# Substitutions in a minibinder against Streptomyces NarL

The target is the nitrate/nitrite response regulator NarL, a NarL-family two-component protein from Streptomyces.

Target sequence: MHPSHAGDQRENGRRQPDFAALTRRETQVLALLASGQPNRSLARQLGISERTVRAHITSLTRKLGIPTRIEAALLAFQYRDTLSAP

Starting minibinder: QSLRELVEAATAIILRALVKQNLRTYKAHNRAAGDPPEPEDMARFEYALSPKGLRELVKRHLNQ

Backbone model:
């Protein structure tokens, strides 16, 4: 079964981000946003272009249903223990 | 003052502090790399810290 069919979890009274919808690279980007890293720093650390970093941010914010990277950074900080797996 | 208003005010305090901390680390990363802050990023931080931007952030956070 494709994970995206599960829908949101509001039936149990909880509103939690669907981190399982993110690719491995998107998860890495999200976790690093919690520390405030600029796109240039992310690109250098991950060995990819700034354009690719922006594409990852656009994709992850769409998947998580949030409008901005600031909200992504706040979300990543809030759930940092969940996101800190190697 | 309603319970909703109290929760929104408390949430705003926490989120503003978190946005400010993220801005501080953003600037520190830029300084360490020798990169100027991107104007677009600074504008996003400024908006998030403005009264209107913060209210929007609080509403979205509480609806999620």
């Amino acid at each position: 079964m494709h994970p995206s069919h599960a829908g949101d979890q509001r039936e149990n009274g909880r509103r939690q981000p669907d981190f399982a919808a993110l690719t491995r690279r998107e998860t890495q980007v999200l976790a690093l946003l919690a520390s405030g890293q600029p796109n240039r720093s992310l690109a250098r650390q991950l060995g990819i272009s700034e354009r690719t970093v922006r594409a990852h941010i656009t994709s992850l914010t769409r998947k998580l249903g949030i409008p901005t990277r600031i909200e992504a950074a706040l979300l990543a900080f809030q759930y940092r223990d969940t996101l800190s797996a190697p | 003052q309603s319970l909703r208003e109290l929760v929104e005010a408390a949430t705003a305090i926490i989120l503003r502090a978190l946005v400010k901390q993220n801005l501080r680390t953003y600037k520190a990363h830029n300084r360490a790399a020798g990169d100027p802050p991107e104007p677009e990023d600074m504008a996003r931080f400024e908006y998030a810290l403005s009264p209107k931007g913060l209210r929007e952030l609080v509403k979205r956070h509480l609806n999620q």

All the structures and outcomes that follow are computed predictions about the binding interface, and none has been measured.

1. Is a design with V19F and H61T predicted to bind more tightly than the starting minibinder? Binder Val19, in helix 1, rests on target Leu74, while His61, in helix 3, grazes target Gln78. No, predicted binding is far weaker. The design has no reliable placement on the target. Phenylalanine may be too bulky for the valine's place, but the two substitutions cannot be judged separately.

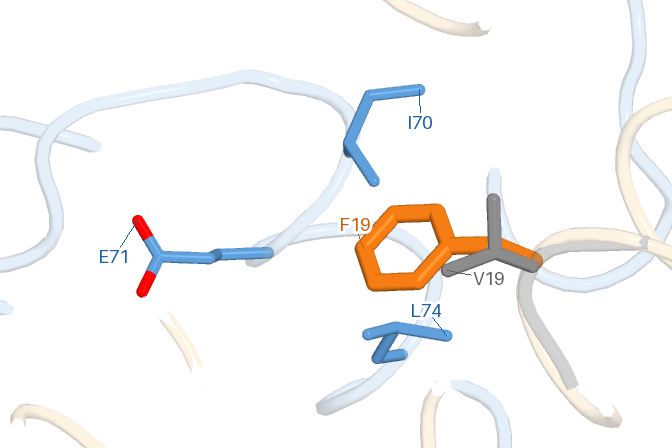
V19F overlaid on the earlier pose near target Ile70, Glu71 and Leu74, with the old side chain gray, the new one orange and target residues blue. Only one of the repeated predictions is pictured each time, with dashes for its possible hydrogen bonds; a bond that most other predictions lack is treated as absent in the text.

2. Do D41R and N63W make a better or a worse binder? Binder Asp41, in helix 2, brushes target Arg69, and the loop residue Asn63 just reaches target Arg15. A much worse one, the prediction says, with no dependable bound arrangement. An arginine facing target Arg69 could be repelled, although the large tryptophan may also contribute.

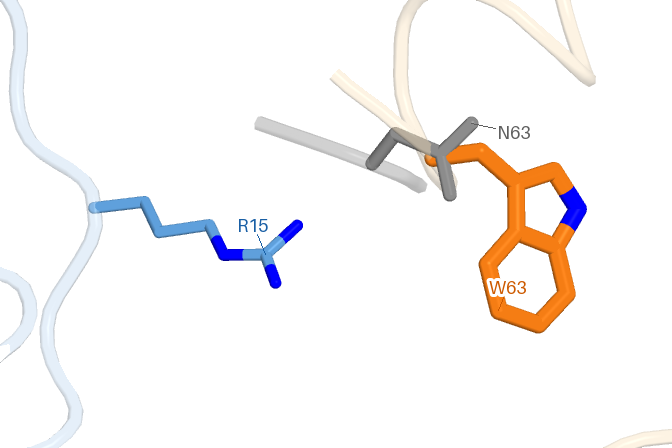
N63W overlaid on the earlier pose, with target Arg15.

3. How would D35Q and N63D change the interaction? Binder Asp35, in a loop, forms salt bridges with target Arg40 and Arg44, while Asn63 lightly touches target Arg15. They are predicted to weaken it, so the starting design remains the incumbent. The new contacts are uncertain. Neutral glutamine cannot form salt bridges, which is a plausible cause, though the change at position 63 may matter too.

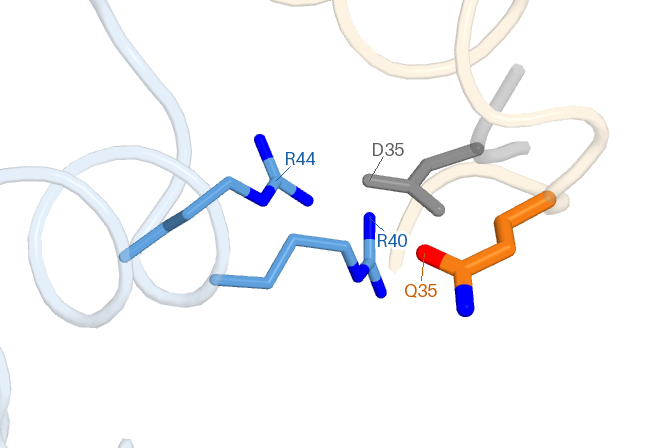
D35Q with target Arg40 and Arg44.

4. Would passing over T25K mean missing a better binder? Binder Thr25, in helix 1, hydrogen-bonds to the backbone of target Ser35. Yes, predicted binding is far better, and this design becomes the incumbent. Lys25 lies against Ser35 without that hydrogen bond, and binder His29 gains a contact with target Gly36. The longer side chain may help the helix settle against this stretch of the target, but the contacts hardly explain so large a gain.

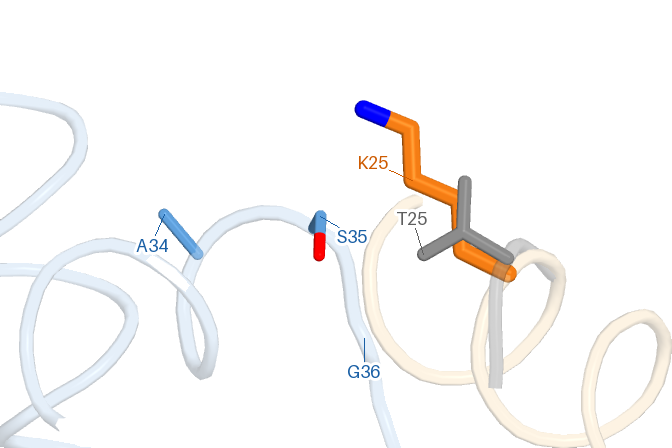
T25K with target Ala34, Ser35 and Gly36.

5. Is V19N a favorable change? In the incumbent, binder Val19 sits against target Ile70 and Leu74. No, it is computed to be strongly unfavorable, and the binder's position becomes uncertain. Asparagine is close to valine in size but polar, and these hydrophobic side chains offer its amide no hydrogen-bond partner. Together with the design containing Phe19, this suggests a site suited to something both compact and nonpolar.

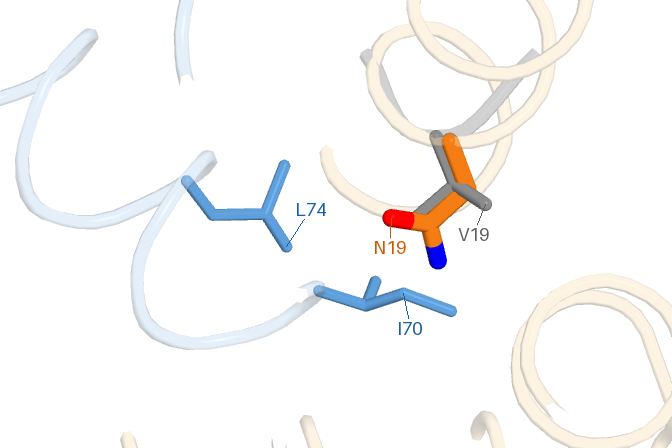
V19N overlaid on the earlier pose, with target Ile70 and Leu74.

6. Does Y26G improve, impair or maintain binding? Binder Tyr26, in helix 1, leans on target Pro38. It is expected to impair binding severely, and no trustworthy complex emerges. Aromatic rings pack well against proline, and glycine removes that surface entirely. Glycine also tends to destabilize helices, so the loss may reflect the binder's fold as well as the missing contact.

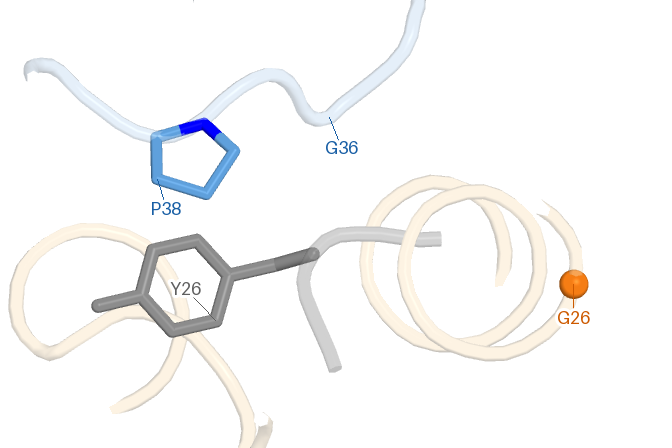
Y26G overlaid on the earlier pose, with target Gly36 and Pro38.

7. With K25Q and H29Y, is the binder predicted to hold the target more tightly than the incumbent does? Binder Lys25 touches target Ser35, and His29, a helical turn away, hydrogen-bonds to that serine's backbone while contacting target Gly36, Gln37 and Pro38. No, modelled binding is much weaker. Gln25 and Tyr29 keep the packing contacts, but the hydrogen bond to Ser35 disappears, as does the one from binder Asn22 to the backbone of target Ala34. Covering this surface is apparently not enough without those bonds, though neither substitution can be singled out.

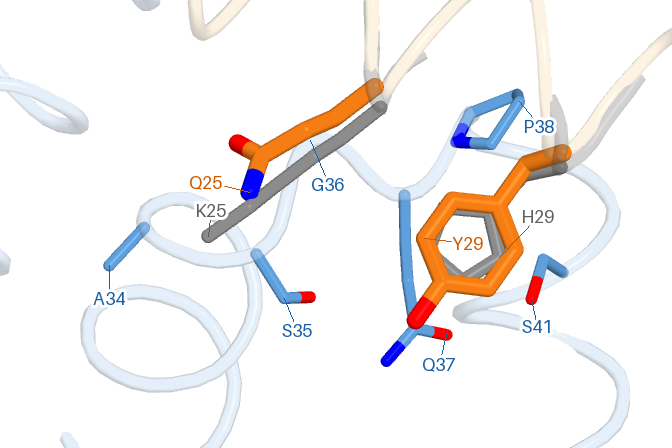
H29Y and K25Q with the target stretch from Ala34 to Pro38.

8. Would L18Y and H29E turn the incumbent into a better or a worse binder? Binder Leu18, in helix 1, meets target Phe77, and His29 lies along target Ser35 through Pro38. A far worse one, by prediction, with no well-defined binding mode. Tyrosine brings bulk and a hydroxyl to a hydrophobic contact, and glutamate puts a charge beside the target's backbone. Either could be disruptive.

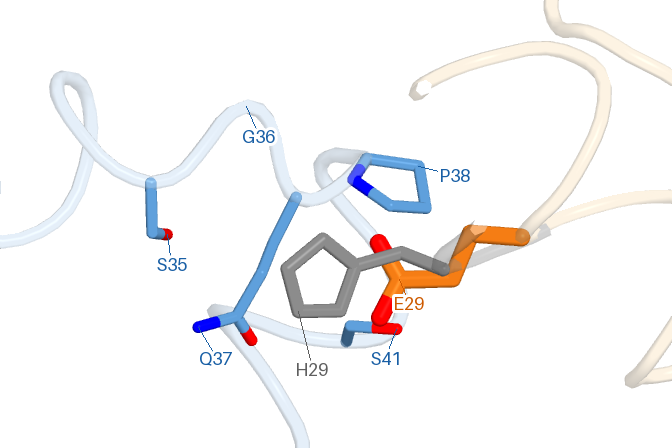
H29E with target Ser35, Gly36, Gln37 and Pro38.

9. What would N30M and R60K do to the interaction? Binder Asn30, in helix 1, touches target Pro38, while Arg60, in helix 3, rests on target Pro67 and forms a salt bridge with target Glu71. They would weaken it greatly in the model, which leaves the contacts unresolved. Lysine keeps the charge but lacks arginine's flat, hydrogen-bonding guanidinium group. That difference may matter, or methionine may fit poorly beside Pro38.

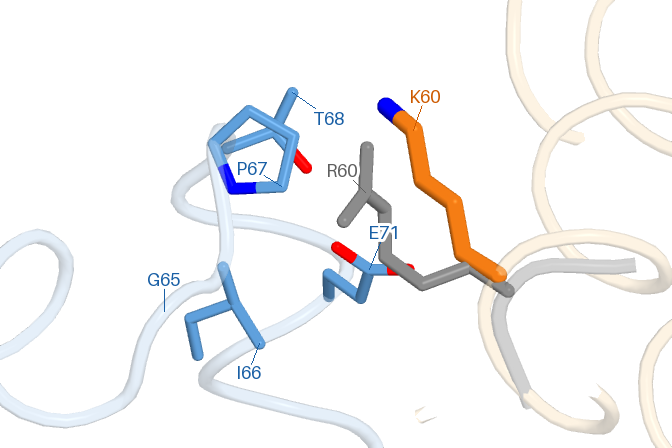
R60K with target Pro67, Glu71 and nearby residues.

10. Would passing over N22R and K25R mean missing a better binder? Binder Asn22, in helix 1, hydrogen-bonds to the backbone of target Leu33 and Ala34, and Lys25 contacts target Ser35. No, predicted binding declines sharply, and the design cannot be placed with confidence. Arginine is probably too long to reproduce the close backbone bonds of asparagine, although the effect of Arg25 is not separated out.

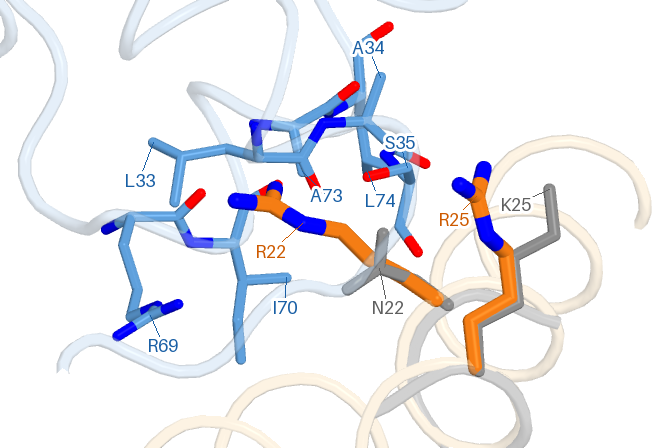
N22R and K25R overlaid on the earlier pose, with target residues including Leu33, Ala34 and Ser35.

11. Is H29E on its own favorable for binding? Binder His29 bonds to the backbone of target Ser35 and fits against the adjoining loop, Gly36 to Pro38. No, the prediction is strongly unfavorable, with no settled complex. This substitution is therefore damaging even without the L18Y of design 8. A likely reason is that histidine can donate a hydrogen bond to a backbone carbonyl, whereas charged glutamate cannot.

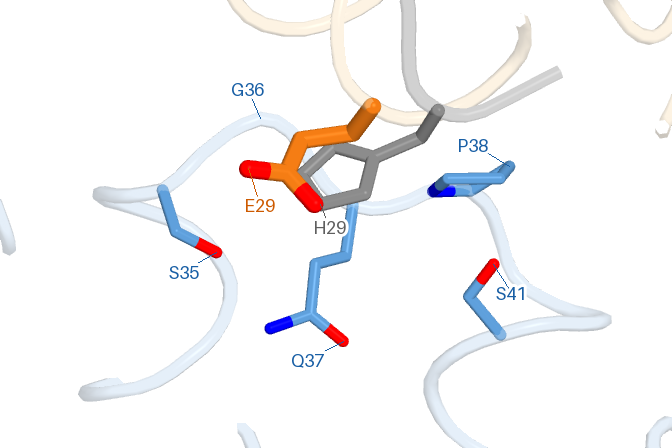
H29E beside target Ser35 through Pro38, and Ser41.

12. Is Y47D likely to improve, impair or maintain binding? Binder Tyr47, in helix 2, makes no consistent contact with the target. It likely maintains binding, as the prediction is about the same, and the incumbent keeps its tyrosine. Asp47 does not engage the target either, which probably explains why such a drastic chemical change is tolerated.

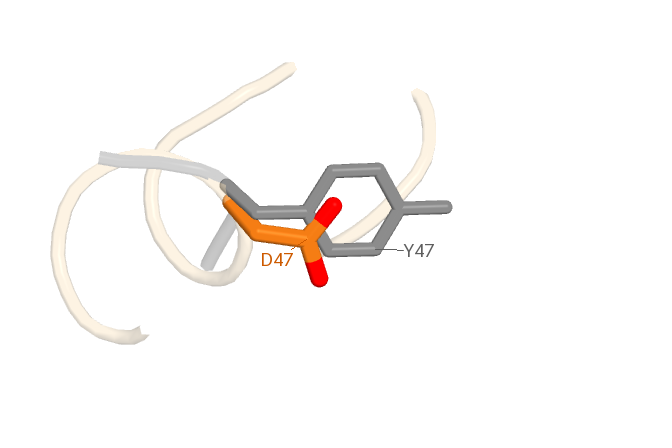
Y47D, with no target residue close enough to be drawn.

13. Should a design with N22D and R60L be expected to bind more tightly than the incumbent? Binder Asn22 bonds to the backbone of target Leu33 and Ala34, and Arg60 touches target Pro67 and pairs with target Glu71. No, computed binding is far weaker, and no reliable interface forms. Aspartate has asparagine's shape without its hydrogen-bond donor, and leucine cannot make a salt bridge. Either loss, or both, could account for the result.

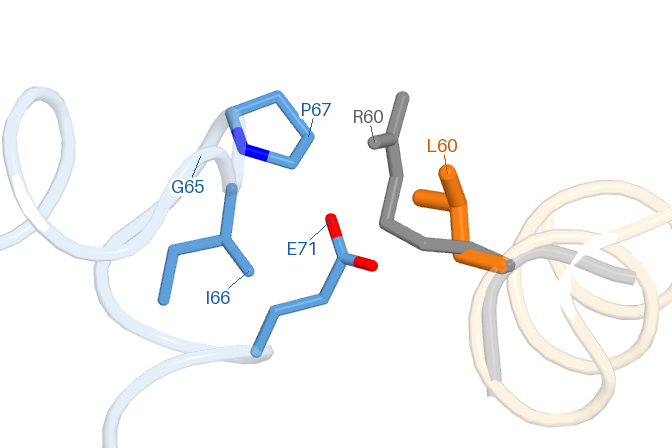
R60L overlaid on the earlier pose, with target Gly65, Ile66, Pro67 and Glu71.

14. Do H61M and L62V give a better or a worse binder? In the incumbent's helix 3, His61 hydrogen-bonds to target Gln78, while Leu62 has no lasting target contact. A worse one, according to the prediction. Met61 only skims Gln78, and Val62 also stays out of the interface. The lost hydrogen bond is the simplest explanation, but valine is less comfortable in a helix than leucine and may add to the cost.

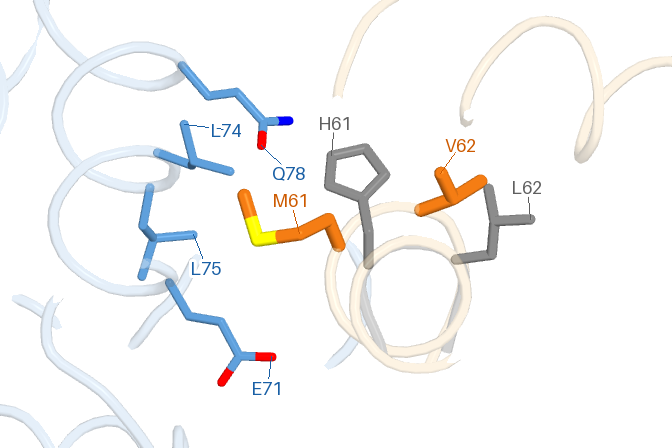
H61M and L62V with target Glu71, Leu74, Leu75 and Gln78.

15. How would H29N and R44D alter the interaction? Binder His29 bonds to the backbone of target Ser35 and covers Gly36 to Pro38, while the binder's own Arg44, in helix 2, grazes target Thr68 and Ile70. They are predicted to strengthen it, and both enter the incumbent alongside T25K. Asn29 hydrogen-bonds to the backbone of Ser35 and Gly36 and still touches Pro38, while Asp44 rests against Ile70. Asparagine seems to preserve the donor role, and aspartate may suit the neighborhood of positively charged target Arg69. Either could be responsible for the gain.

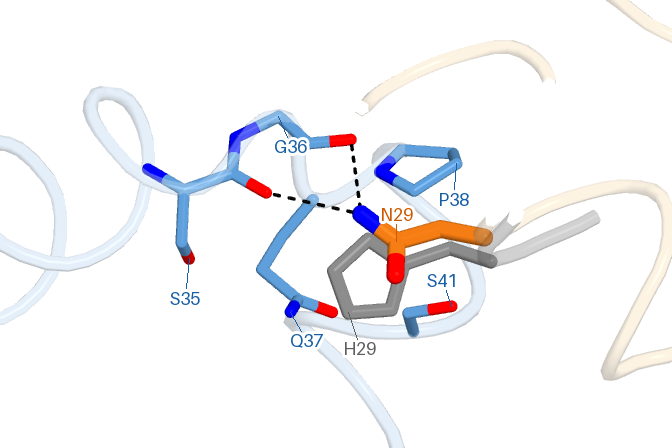
H29N with target Ser35, Gly36, Gln37 and Pro38.

16. Would passing over N29H and L57I mean missing a better binder? Binder Asn29 bonds to the backbone of target Ser35 and Gly36 and touches Pro38, while Leu57, in helix 3, contacts target Glu71 and Leu74. Yes, this design is predicted to bind better and becomes the incumbent. The restored His29 resumes its earlier contacts, and Ile57 keeps Glu71 but loses Leu74, so the contacts offer no clear reason. The design differs from design 4 only by R44D and L57I, which suggests that this pair helps without any change at position 29.

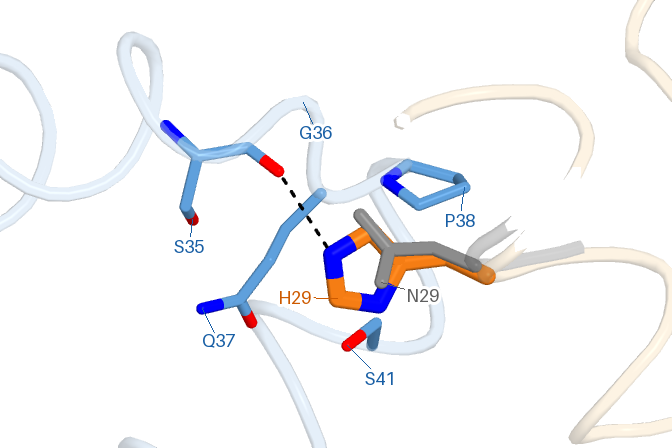
N29H with target Ser35, Gly36, Gln37 and Pro38.

17. Is E38D a favorable substitution? Binder Glu38, in a loop, lies near target Glu50, which is also negatively charged. It is predicted to be neutral, and the incumbent stands. The shorter Asp38 makes no regular contact with the target. Separating the like charges brings no evident benefit, so their repulsion is probably minor.

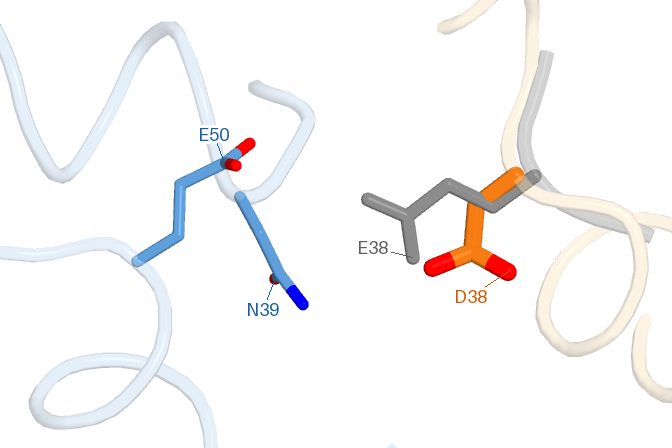
E38D with target Asn39 and Glu50.

The best design overall is design 16, which carries T25K, R44D and L57I. It is predicted to bind far better than the starting minibinder, and its interface is modelled with confidence.

Final sequence: QSLRELVEAATAIILRALVKQNLRKYKAHNRAAGDPPEPEDMADFEYALSPKGLREIVKRHLNQ

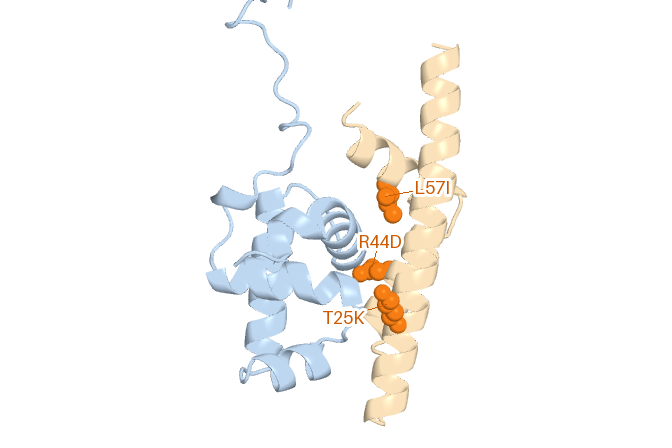
The final complex, with the target pale blue, the binder pale orange and the side chains that differ from the start as orange spheres.

For this target, the predictions favor a first helix that combines packing with hydrogen bonds to the target's backbone. Binder Leu18 and a compact, nonpolar Val19 cover target Phe77, Ile70 and Leu74, while aromatic Tyr26 and Asn30 meet target Pro38. Positions 22 and 29 appear to need hydrogen-bond donors of suitable reach for target Leu33 through Ser35: asparagine at 22, and histidine or asparagine at 29. Lysine at 25 is the one gain traced to a single substitution.

Elsewhere, the predictions favor complementary charges and polar partners. In the final model, binder Asp35 pairs with target Arg40 and Arg44, binder Asp41 with target Arg69, and binder Arg60 with target Glu71, while binder His61 hydrogen-bonds to target Gln78. Binder Asp44 and Phe45 lie against target Ile70, and binder Ile57 against target Glu71.

The clearest things to avoid in the binder are asparagine at 19, glycine at 26 and glutamate at 29, each of which sharply lowers predicted binding by itself. Paired substitutions also caution against disturbing Asn22, His61 or the salt bridges. Y47D and E38D, away from the main contacts, make little predicted difference.